# A helical minibinder against a bacterial cold shock domain protein

The target, a bacterial cold shock domain-containing protein: MAERVKGRVKWFSRVKGYGFIQPDGEGAEDVFVHYSAIVGEGFRNLDEGERVEFTIEDSPKGPQAANVVKLQE

The starting binder, 92 residues long: SEESEESEELRRERERIMRQLERIYEQMERAVKNKDLEALRRLLRELIRAAARYRRVSRRAGIGEDSEEYQQVVATERQYAREARRVLREHQ

A model of the two together, with the target as the first chain:
């Protein structure tokens, strides 16, 4: 079972529907996120600096975020 | 060359349309937050027109459904249009 990771949105393009998340932890590499990985209703987007929780999955293009949940802080 | 200049012009036009779409999306989000249905309805029309222009310019540039950029732009348009229509129907 994949471990949940917390991080902050580095940037997200609404028009392209993807961006990158910076996981917590020194030296952690940025993780790709597609809008379809965002959990919830309404517009599926992220804002720069937004706190999120997610899992990391392998993909042909490298690790990517899954089950991305926005955290209220 | 003229071919190189035309290709560059089409790329810049696609980029301009993508910036316009980004602004439209942000405005749609604000309209929903503020419950401004009139603005949301207007923005939905603007979205449809801008996305149609993106597709036309992309076709001229030889960019279509096998392009990741094209697929992503079209998918995001569908997401925003679907949500806007849902909101408008719920508050009619």
């Amino acid at each position: 079972m994949a471990e949940r990771v917390k991080g902050r949105v580095k940037w997200f393009s609404r028009v392209k529907g993807y961006g990158f998340i910076q996981p917590d932890g020194e030296g952690a590499e940025d993780v790709f996120v597609h809008y379809s990985a965002i959990v919830g209703e309404g517009f599926r987007n992220l804002d720069e600096g937004e706190r999120v929780e997610f899992t990391i999955e392998d993909s042909p293009k490298g690790p990517q975020a899954a089950n991305v949940v926005k955290l209220q802080e | 060359s003229e071919e190189s200049e035309e290709s560059e012009e089409l790329r810049r036009e696609r980029e301009r349309i993508m910036r316009q779409l980004e602004r439209i999306y942000e405005q749609m989000e604000r309209a929903v937050k503020n419950k401004d249905l009139e603005a949301l309805r207007r923005l939905l029309r603007e979205l449809i027109r801008a996305a149609a222009r993106y597709r036309r310019v992309s076709r001229r540039a030889g960019i279509g459904e096998d392009s990741e950029e094209y697929q992503q732009v079209v998918a995001t348009e569908r997401q925003y249009a679907r949500e806007a229509r849902r909101v408008l129907r719920e508050h009619q």

The site consists mostly of target loops, with Arg14, Val15 and Lys16 on one and Gly42, Phe43, Arg44, Asn45 and Asp47 on another. Target Gly17 and Tyr18 in a strand, Tyr35 in a helix and Lys61 in a further loop complete it. The binder meets this surface with helices 1 and 3. All structures and binding effects here are computed rather than measured, so they may be mistaken.

Mutations are always in the binder, and each variant is built on and compared with the current lead, the best design up to that point.

## Along the target's Arg14–Val15 loop

If Thr76→Ser is made, is the predicted binder stronger or weaker? Stronger, and this variant becomes the current lead. In helix 3, both threonine and serine hydrogen-bond to the backbone of target Arg14 and Val15 and rest against Val15. The unchanged contacts do not explain the gain, though a hydroxyl without a neighbouring methyl may fit more easily so close to the target's main chain.

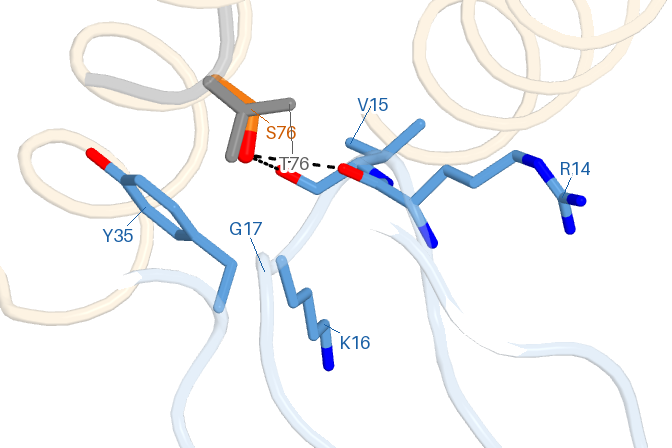
Thr76→Ser beside target Arg14, Val15, Lys16, Gly17 and Tyr35, with the old side chain gray, the new one orange and target residues blue. In every panel, a dashed line is a polar contact in that particular model; a bond that most other predictions lack is treated as absent in the text.

Would Leu21→Ala be expected to raise or lower binding? Neither, most likely, so the lead keeps its leucine. This helix 1 position only grazes target Val15 with either side chain, which suggests that leucine's extra bulk adds little to the interface.

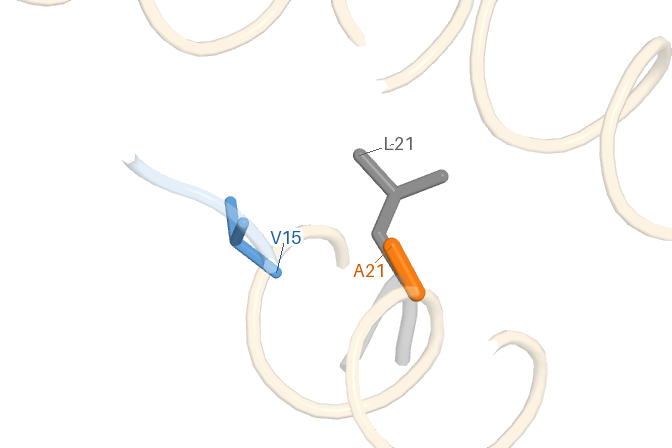
Leu21→Ala near target Val15.

Does Glu26→Leu/Glu29→His/Gln72→Tyr/Gln79→Leu improve or spoil predicted binding? It spoils it badly and is dropped. In the lead, Glu26 lies against target Arg14, while Glu29 forms a salt bridge with Arg14, touches Phe43 and hydrogen-bonds to Asn45. Gln72 rests on target Lys16 and Tyr18, and Gln79 meets Tyr35 and bonds to the Arg44 backbone. The variant cannot be placed reliably on the target, so its contacts are unknown. Losing polar partners on both helices is a plausible cause, but no single mutation can be blamed.

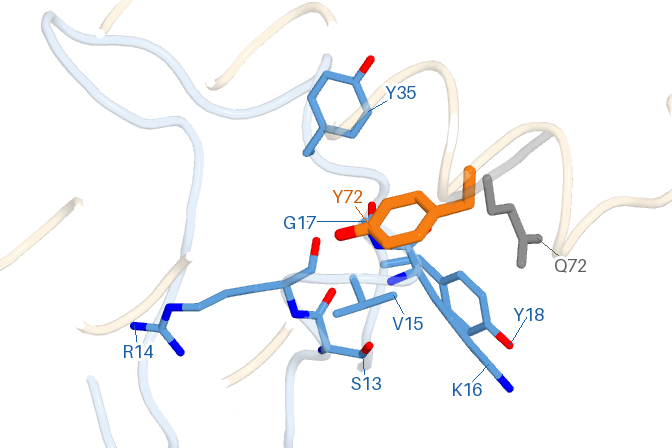
Gln72→Tyr near target Lys16, Tyr18 and neighbouring residues, with the variant laid onto the earlier design's pose.

## The Phe43 and Val15 patches and a binder loop

Would Glu26→Asp/Val32→Ala/Gln79→Ile/Tyr80→Phe bind better or worse than the current lead? Far worse, by prediction, and it is set aside. Asp26 forms a salt bridge with target Arg14 but also sits near the like-charged Asp47, and Ala32 hardly reaches Phe43, which valine covers. Ile79 keeps target Tyr35 while losing Arg44, and Phe80 lacks tyrosine's hydrogen bond to Asn45. Binder Glu22 picks up a bond to target Ser13, but the combined losses appear to outweigh the gains.

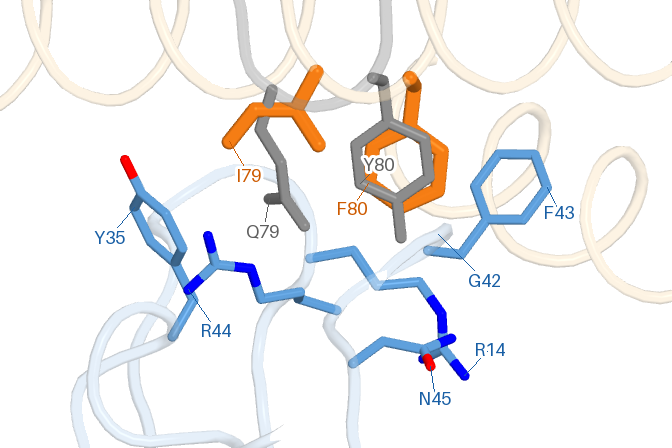
Tyr80→Phe and Gln79→Ile among target Arg14, Tyr35, Phe43, Arg44 and Asn45.

Does Tyr80→Phe alone gain or lose affinity? It loses predicted affinity, so tyrosine stays. The phenylalanine ring in helix 3 still lies against target Phe43 and also touches Arg14, but it has no hydroxyl to offer Asn45. Since that hydroxyl is the only chemical difference, its hydrogen bond probably matters.

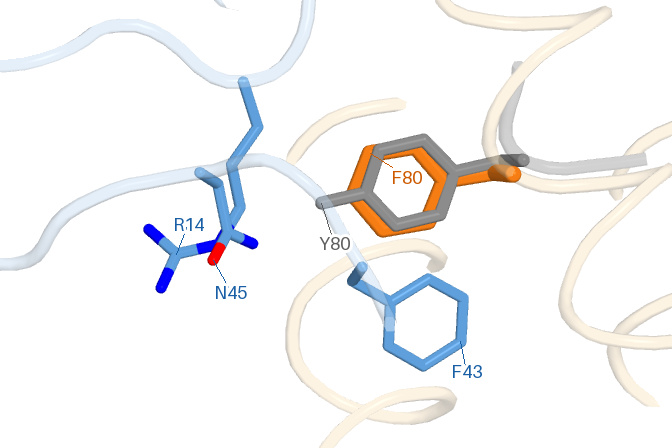
Tyr80→Phe with target Arg14, Phe43 and Asn45.

With Met18→Val, is the binder stronger or weaker? Weaker in the model, and methionine is retained. Both side chains contact target Val15 from helix 1, so the contacts alone leave the drop unexplained. Long, flexible methionine may fit around Val15 more snugly, and branched valine is also less suited to a helix.

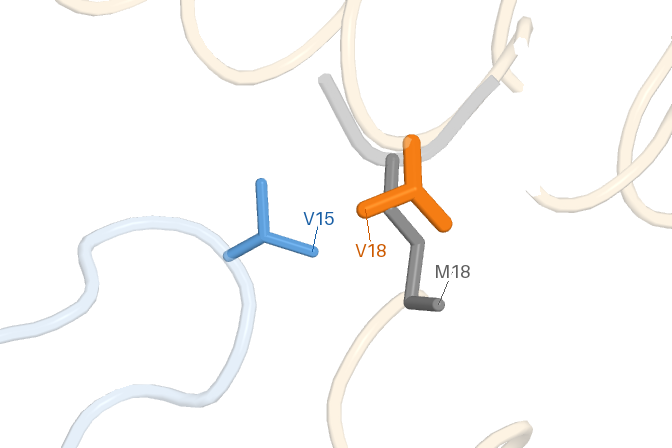
Met18→Val next to target Val15.

Is Tyr80→Ile expected to raise or lower binding? It should lower it sharply, and the lead is unchanged. Isoleucine still touches target Phe43 but cannot bond to Asn45, and contact with target Val15 shifts away from binder Ser76 to Leu21. Beside the smaller loss with phenylalanine, this suggests that the aromatic ring counts as well as the hydroxyl.

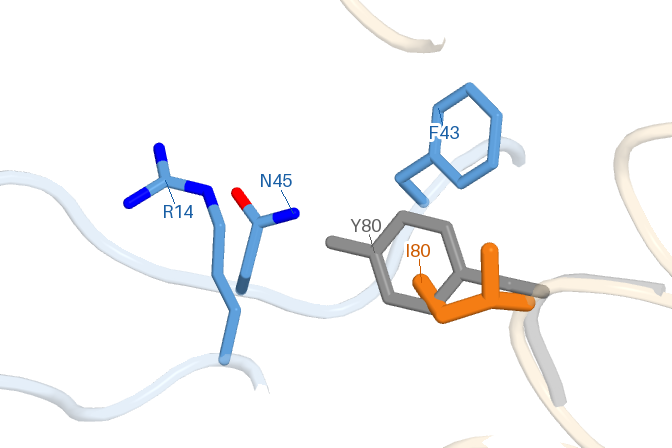
Tyr80→Ile with target Arg14, Phe43 and Asn45.

Does Gly64→Ser tend to improve or spoil binding? It seems to do neither in the prediction, and glycine stays. The position lies in a binder loop, where neither residue makes lasting contact with the target, so a small added side chain has little to act on.

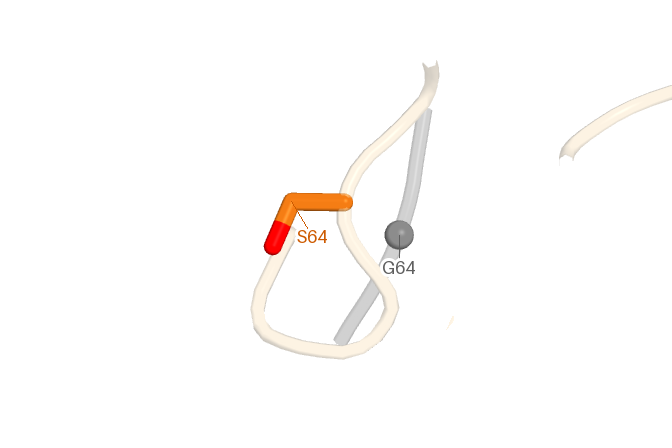
Gly64→Ser, with no target residue close enough to be drawn.

Would Val32→Met bind better or worse than the current lead? About the same, as modelled, so it is not adopted. Both residues reach from helix 1 to target Phe43. Either nonpolar side chain seems adequate against that ring, and extra length brings no new partner.

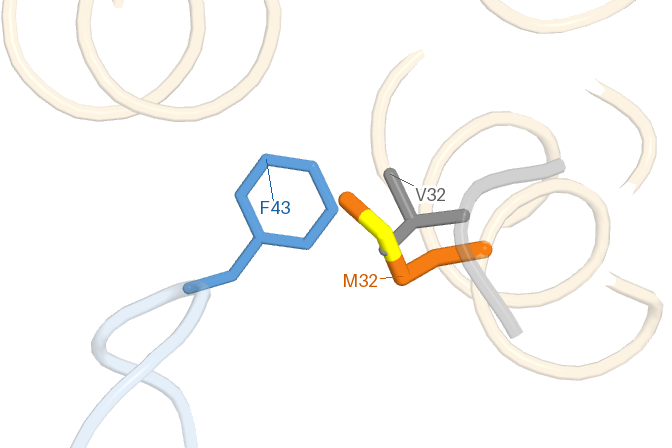
Val32→Met against target Phe43.

## Opposite the target's Tyr35 and Glu41–Phe43

Does Ala75→Gly gain or lose affinity? It gains predicted affinity and becomes the current lead. Alanine only brushes target Tyr35, whereas glycine's backbone forms a hydrogen bond with it. Glycine usually costs a helix some stability, but removing the methyl may let Tyr35 approach the main chain of helix 3. The gain comes even though binder Glu22 loses its contact with target Arg14 and its bonds to the Arg14 and Val15 backbone.

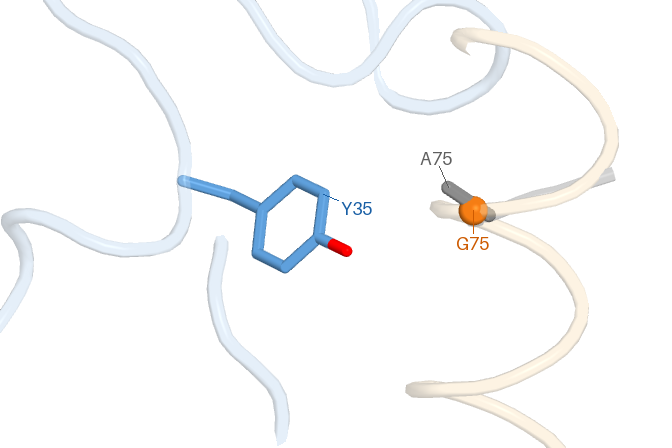
Ala75→Gly beside target Tyr35.

If Met18→Glu/Leu21→Phe/Gly75→His/Glu83→Met is made, is the binder stronger or weaker? It is predicted to be weaker and is not kept. Glu18 holds on to target Val15 and adds a salt bridge with Lys16, Phe21 merely skims Val15 as leucine does, and Met83 meets Gly42 and Phe43 as glutamate does. His75 gives up the backbone bond to target Tyr35. That loss would fit a need for room at binder position 75, although the mutation is not tested alone.

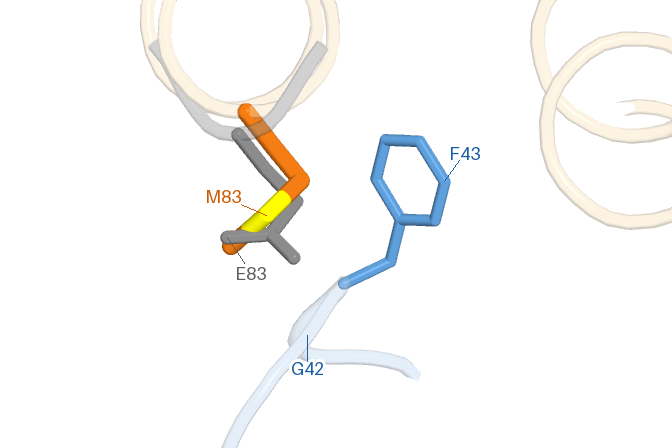
Glu83→Met beside target Gly42 and Phe43.

Relative to the current lead, would Glu83→Thr raise or lower binding? It would likely leave predicted binding unchanged, so glutamate stays. Threonine in helix 3 keeps the contacts with target Gly42 and Phe43, suggesting that they do not depend on charge. Binder Arg86 gains a hydrogen bond to the target's Glu41 backbone, with no evident benefit.

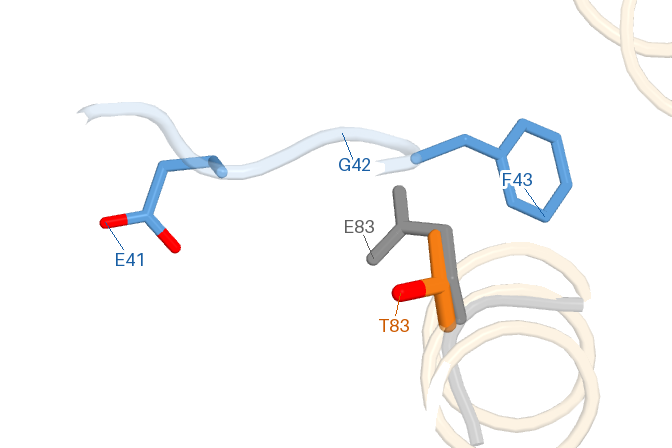
Glu83→Thr near target Glu41, Gly42 and Phe43.

Does Glu29→Gln/Val32→Ala/Val73→Leu/Glu83→Ser improve or spoil binding? The prediction is much poorer, and the variant is discarded. Gln29 hydrogen-bonds to target Arg14 and Asn45 but loses glutamate's salt bridge and its packing against Arg14 and Phe43. Ala32 still touches target Phe43, Leu73 still touches Val15, and Ser83 keeps Phe43 but loses Gly42. Binder Met28 also leaves Phe43, while Glu22 gains a salt bridge to Arg14. Thinner cover on Phe43 and the missing charge at binder position 29 may both contribute.

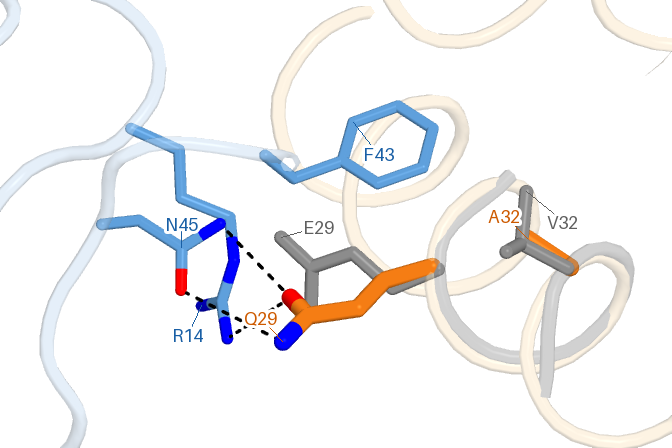
Glu29→Gln and Val32→Ala with target Arg14, Phe43 and Asn45.

Would Arg86→Lys bind better or worse? Neither, according to the model, and it is not taken up here. Arginine has no persistent target partner in the lead, while lysine forms a salt bridge with target Glu41. At the rim of the interface, such a pair probably competes with water and earns little.

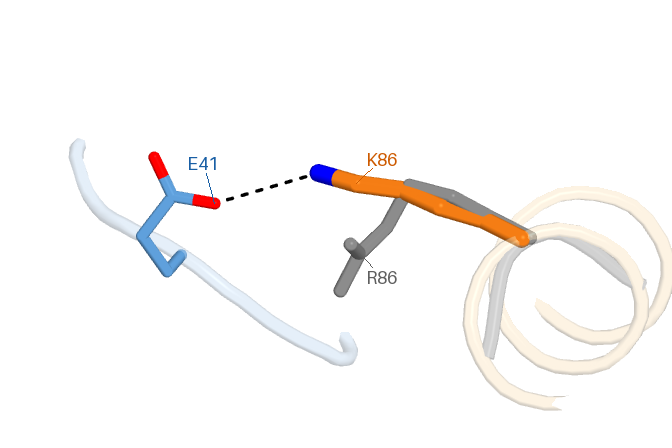
Arg86→Lys near target Glu41.

## Across helices 1 and 3

Does Glu5→Pro/Glu26→Arg/Gln79→Met/Arg86→Lys gain or lose affinity? It gains predicted affinity, and all four mutations pass into the current lead. Positions 5 and 86 make no steady target contact before or after. Arg26 lies against target Arg14, which glutamate only grazes in the preceding lead, although this brings like charges together. Met79 gives up glutamine's bond to the target's Arg44 backbone but contacts Phe43 as well as Tyr35 and Arg44. Binder Ser76 also gains backbone bonds to target Val15 and Gly17. A flexible nonpolar chain between aromatic rings is an appealing explanation, but Met79 is not isolated.

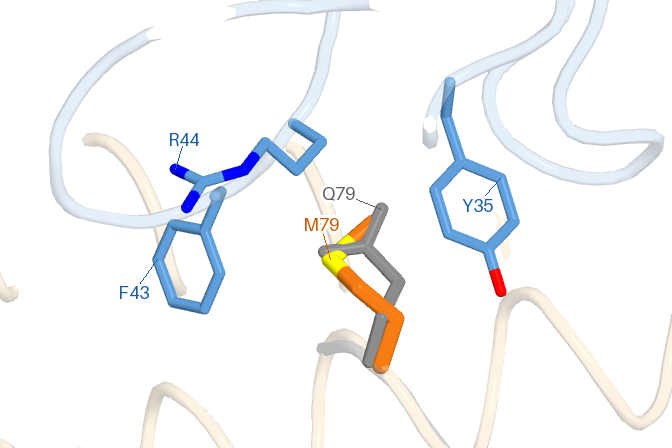
Gln79→Met among target Tyr35, Phe43 and Arg44.

With Gln72→Glu, is the binder stronger or weaker? Comparable in the prediction, so glutamine remains. Both residues lie against target Lys16 and Tyr18, and the new negative charge forms no salt bridge with the lysine. Their shared shape seems to matter more than charge.

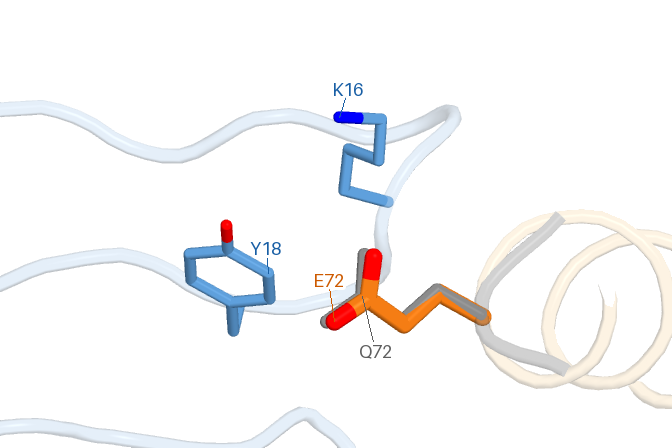
Gln72→Glu beside target Lys16 and Tyr18.

Would Met18→Tyr/Glu29→Phe/Ser76→Glu/Glu83→Phe be expected to raise or lower binding? Lower it greatly, and it is rejected. No dependable bound arrangement emerges, so only the old contacts can be described. Aromatic rings replace Met18 at target Val15, Glu83 at Gly42 and Phe43, and Glu29 at Arg14, Phe43 and Asn45. A larger, charged residue replaces Ser76 against the target's backbone. Crowding and lost polar bonds are likely causes, with each mutation's share unknown.

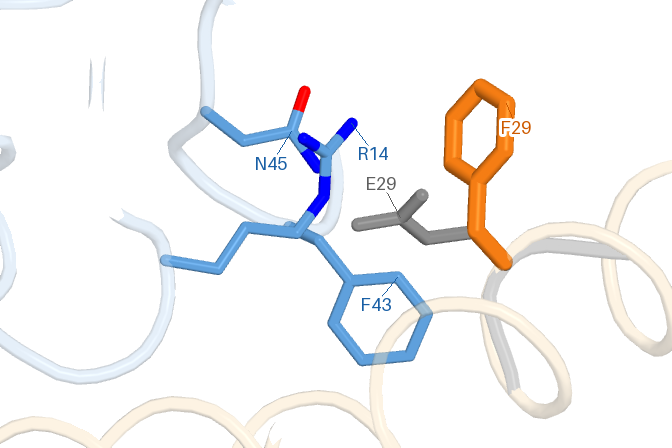
Glu29→Phe near target Arg14, Phe43 and Asn45, with the variant laid onto the earlier design's pose.

Does Glu83→Val improve or spoil binding? Apparently neither, as computed, and the lead keeps glutamate. Valine touches the same target residues, Gly42 and Phe43. Together with the threonine result, this suggests that the position needs only modest bulk, whether charged, polar or nonpolar.

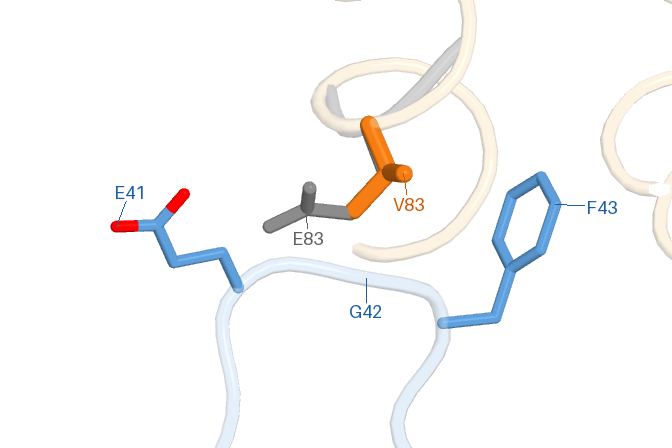
Glu83→Val near target Glu41, Gly42 and Phe43.

Would Val73→Met/Gly75→Val/Ser76→Leu/Tyr80→Val bind better or worse than the current lead? Far worse, by prediction, and it is left behind. Met73 preserves contact with target Val15, but Val75 loses the bond to Tyr35. Leu76 touches target Val15 without serine's bonds to the Arg14, Val15 and Gly17 backbone, and Val80 touches Phe43 without bonding to Asn45. Binder Met28, Gln72 and Met79 also lose contacts, while Glu22 regains some. Nonpolar bulk seems a poor substitute for the hydrogen bonds along helix 3.

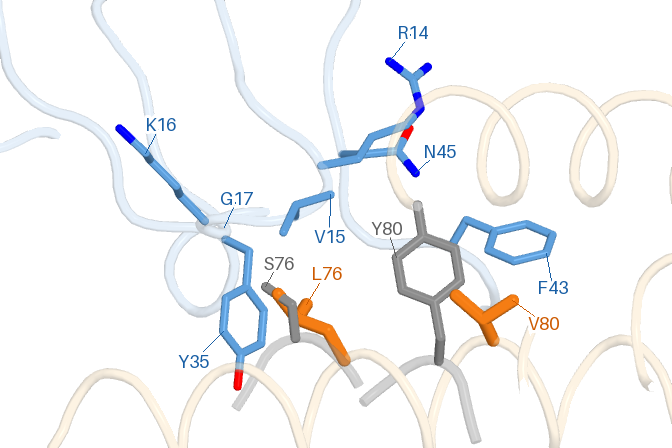
Ser76→Leu and Tyr80→Val with target Arg14, Val15, Gly17, Phe43 and Asn45.

## What the target wants from a binder

The best design overall carries Glu5→Pro/Glu26→Arg/Ala75→Gly/Thr76→Ser/Gln79→Met/Arg86→Lys. It is predicted to bind far better than the starting design, with a confidently modelled interface.

Its sequence: SEESPESEELRRERERIMRQLERIYRQMERAVKNKDLEALRRLLRELIRAAARYRRVSRRAGIGEDSEEYQQVVGSERMYAREARKVLREHQ

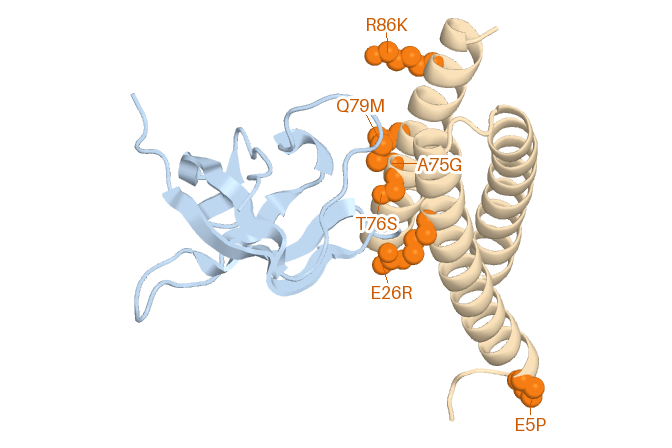
The whole final complex, with the target pale blue, the binder pale orange and the side chains that differ from the start as orange spheres.

The predictions favor small residues where helix 3 approaches the target most closely: Gly75 opposite target Tyr35, and Ser76 with its hydroxyl against the backbone of Arg14, Val15 and Gly17. They favor tyrosine at binder position 80, offering a ring to target Phe43 and a hydroxyl to Asn45, and methionine over valine at position 18, beside target Val15.

Glu29 appears worth keeping for its links to target Arg14, Phe43 and Asn45. Every variant replacing it fares far worse, though each has other mutations too. Met79 and Arg26 are likewise supported only as part of a group. In the modelled complex, binder Met28 and Val32 add cover on target Phe43, Tyr25 and Val73 flank Val15, and Glu68 pairs with Lys61.

Binder positions 21, 32, 64, 72, 83 and 86 tolerate the single mutations tried, and an added salt bridge at the rim brings no predicted gain. The predictions argue against enlarging positions 75 and 76, removing the ring or hydroxyl of Tyr80, and trading several polar contacts at once for nonpolar bulk.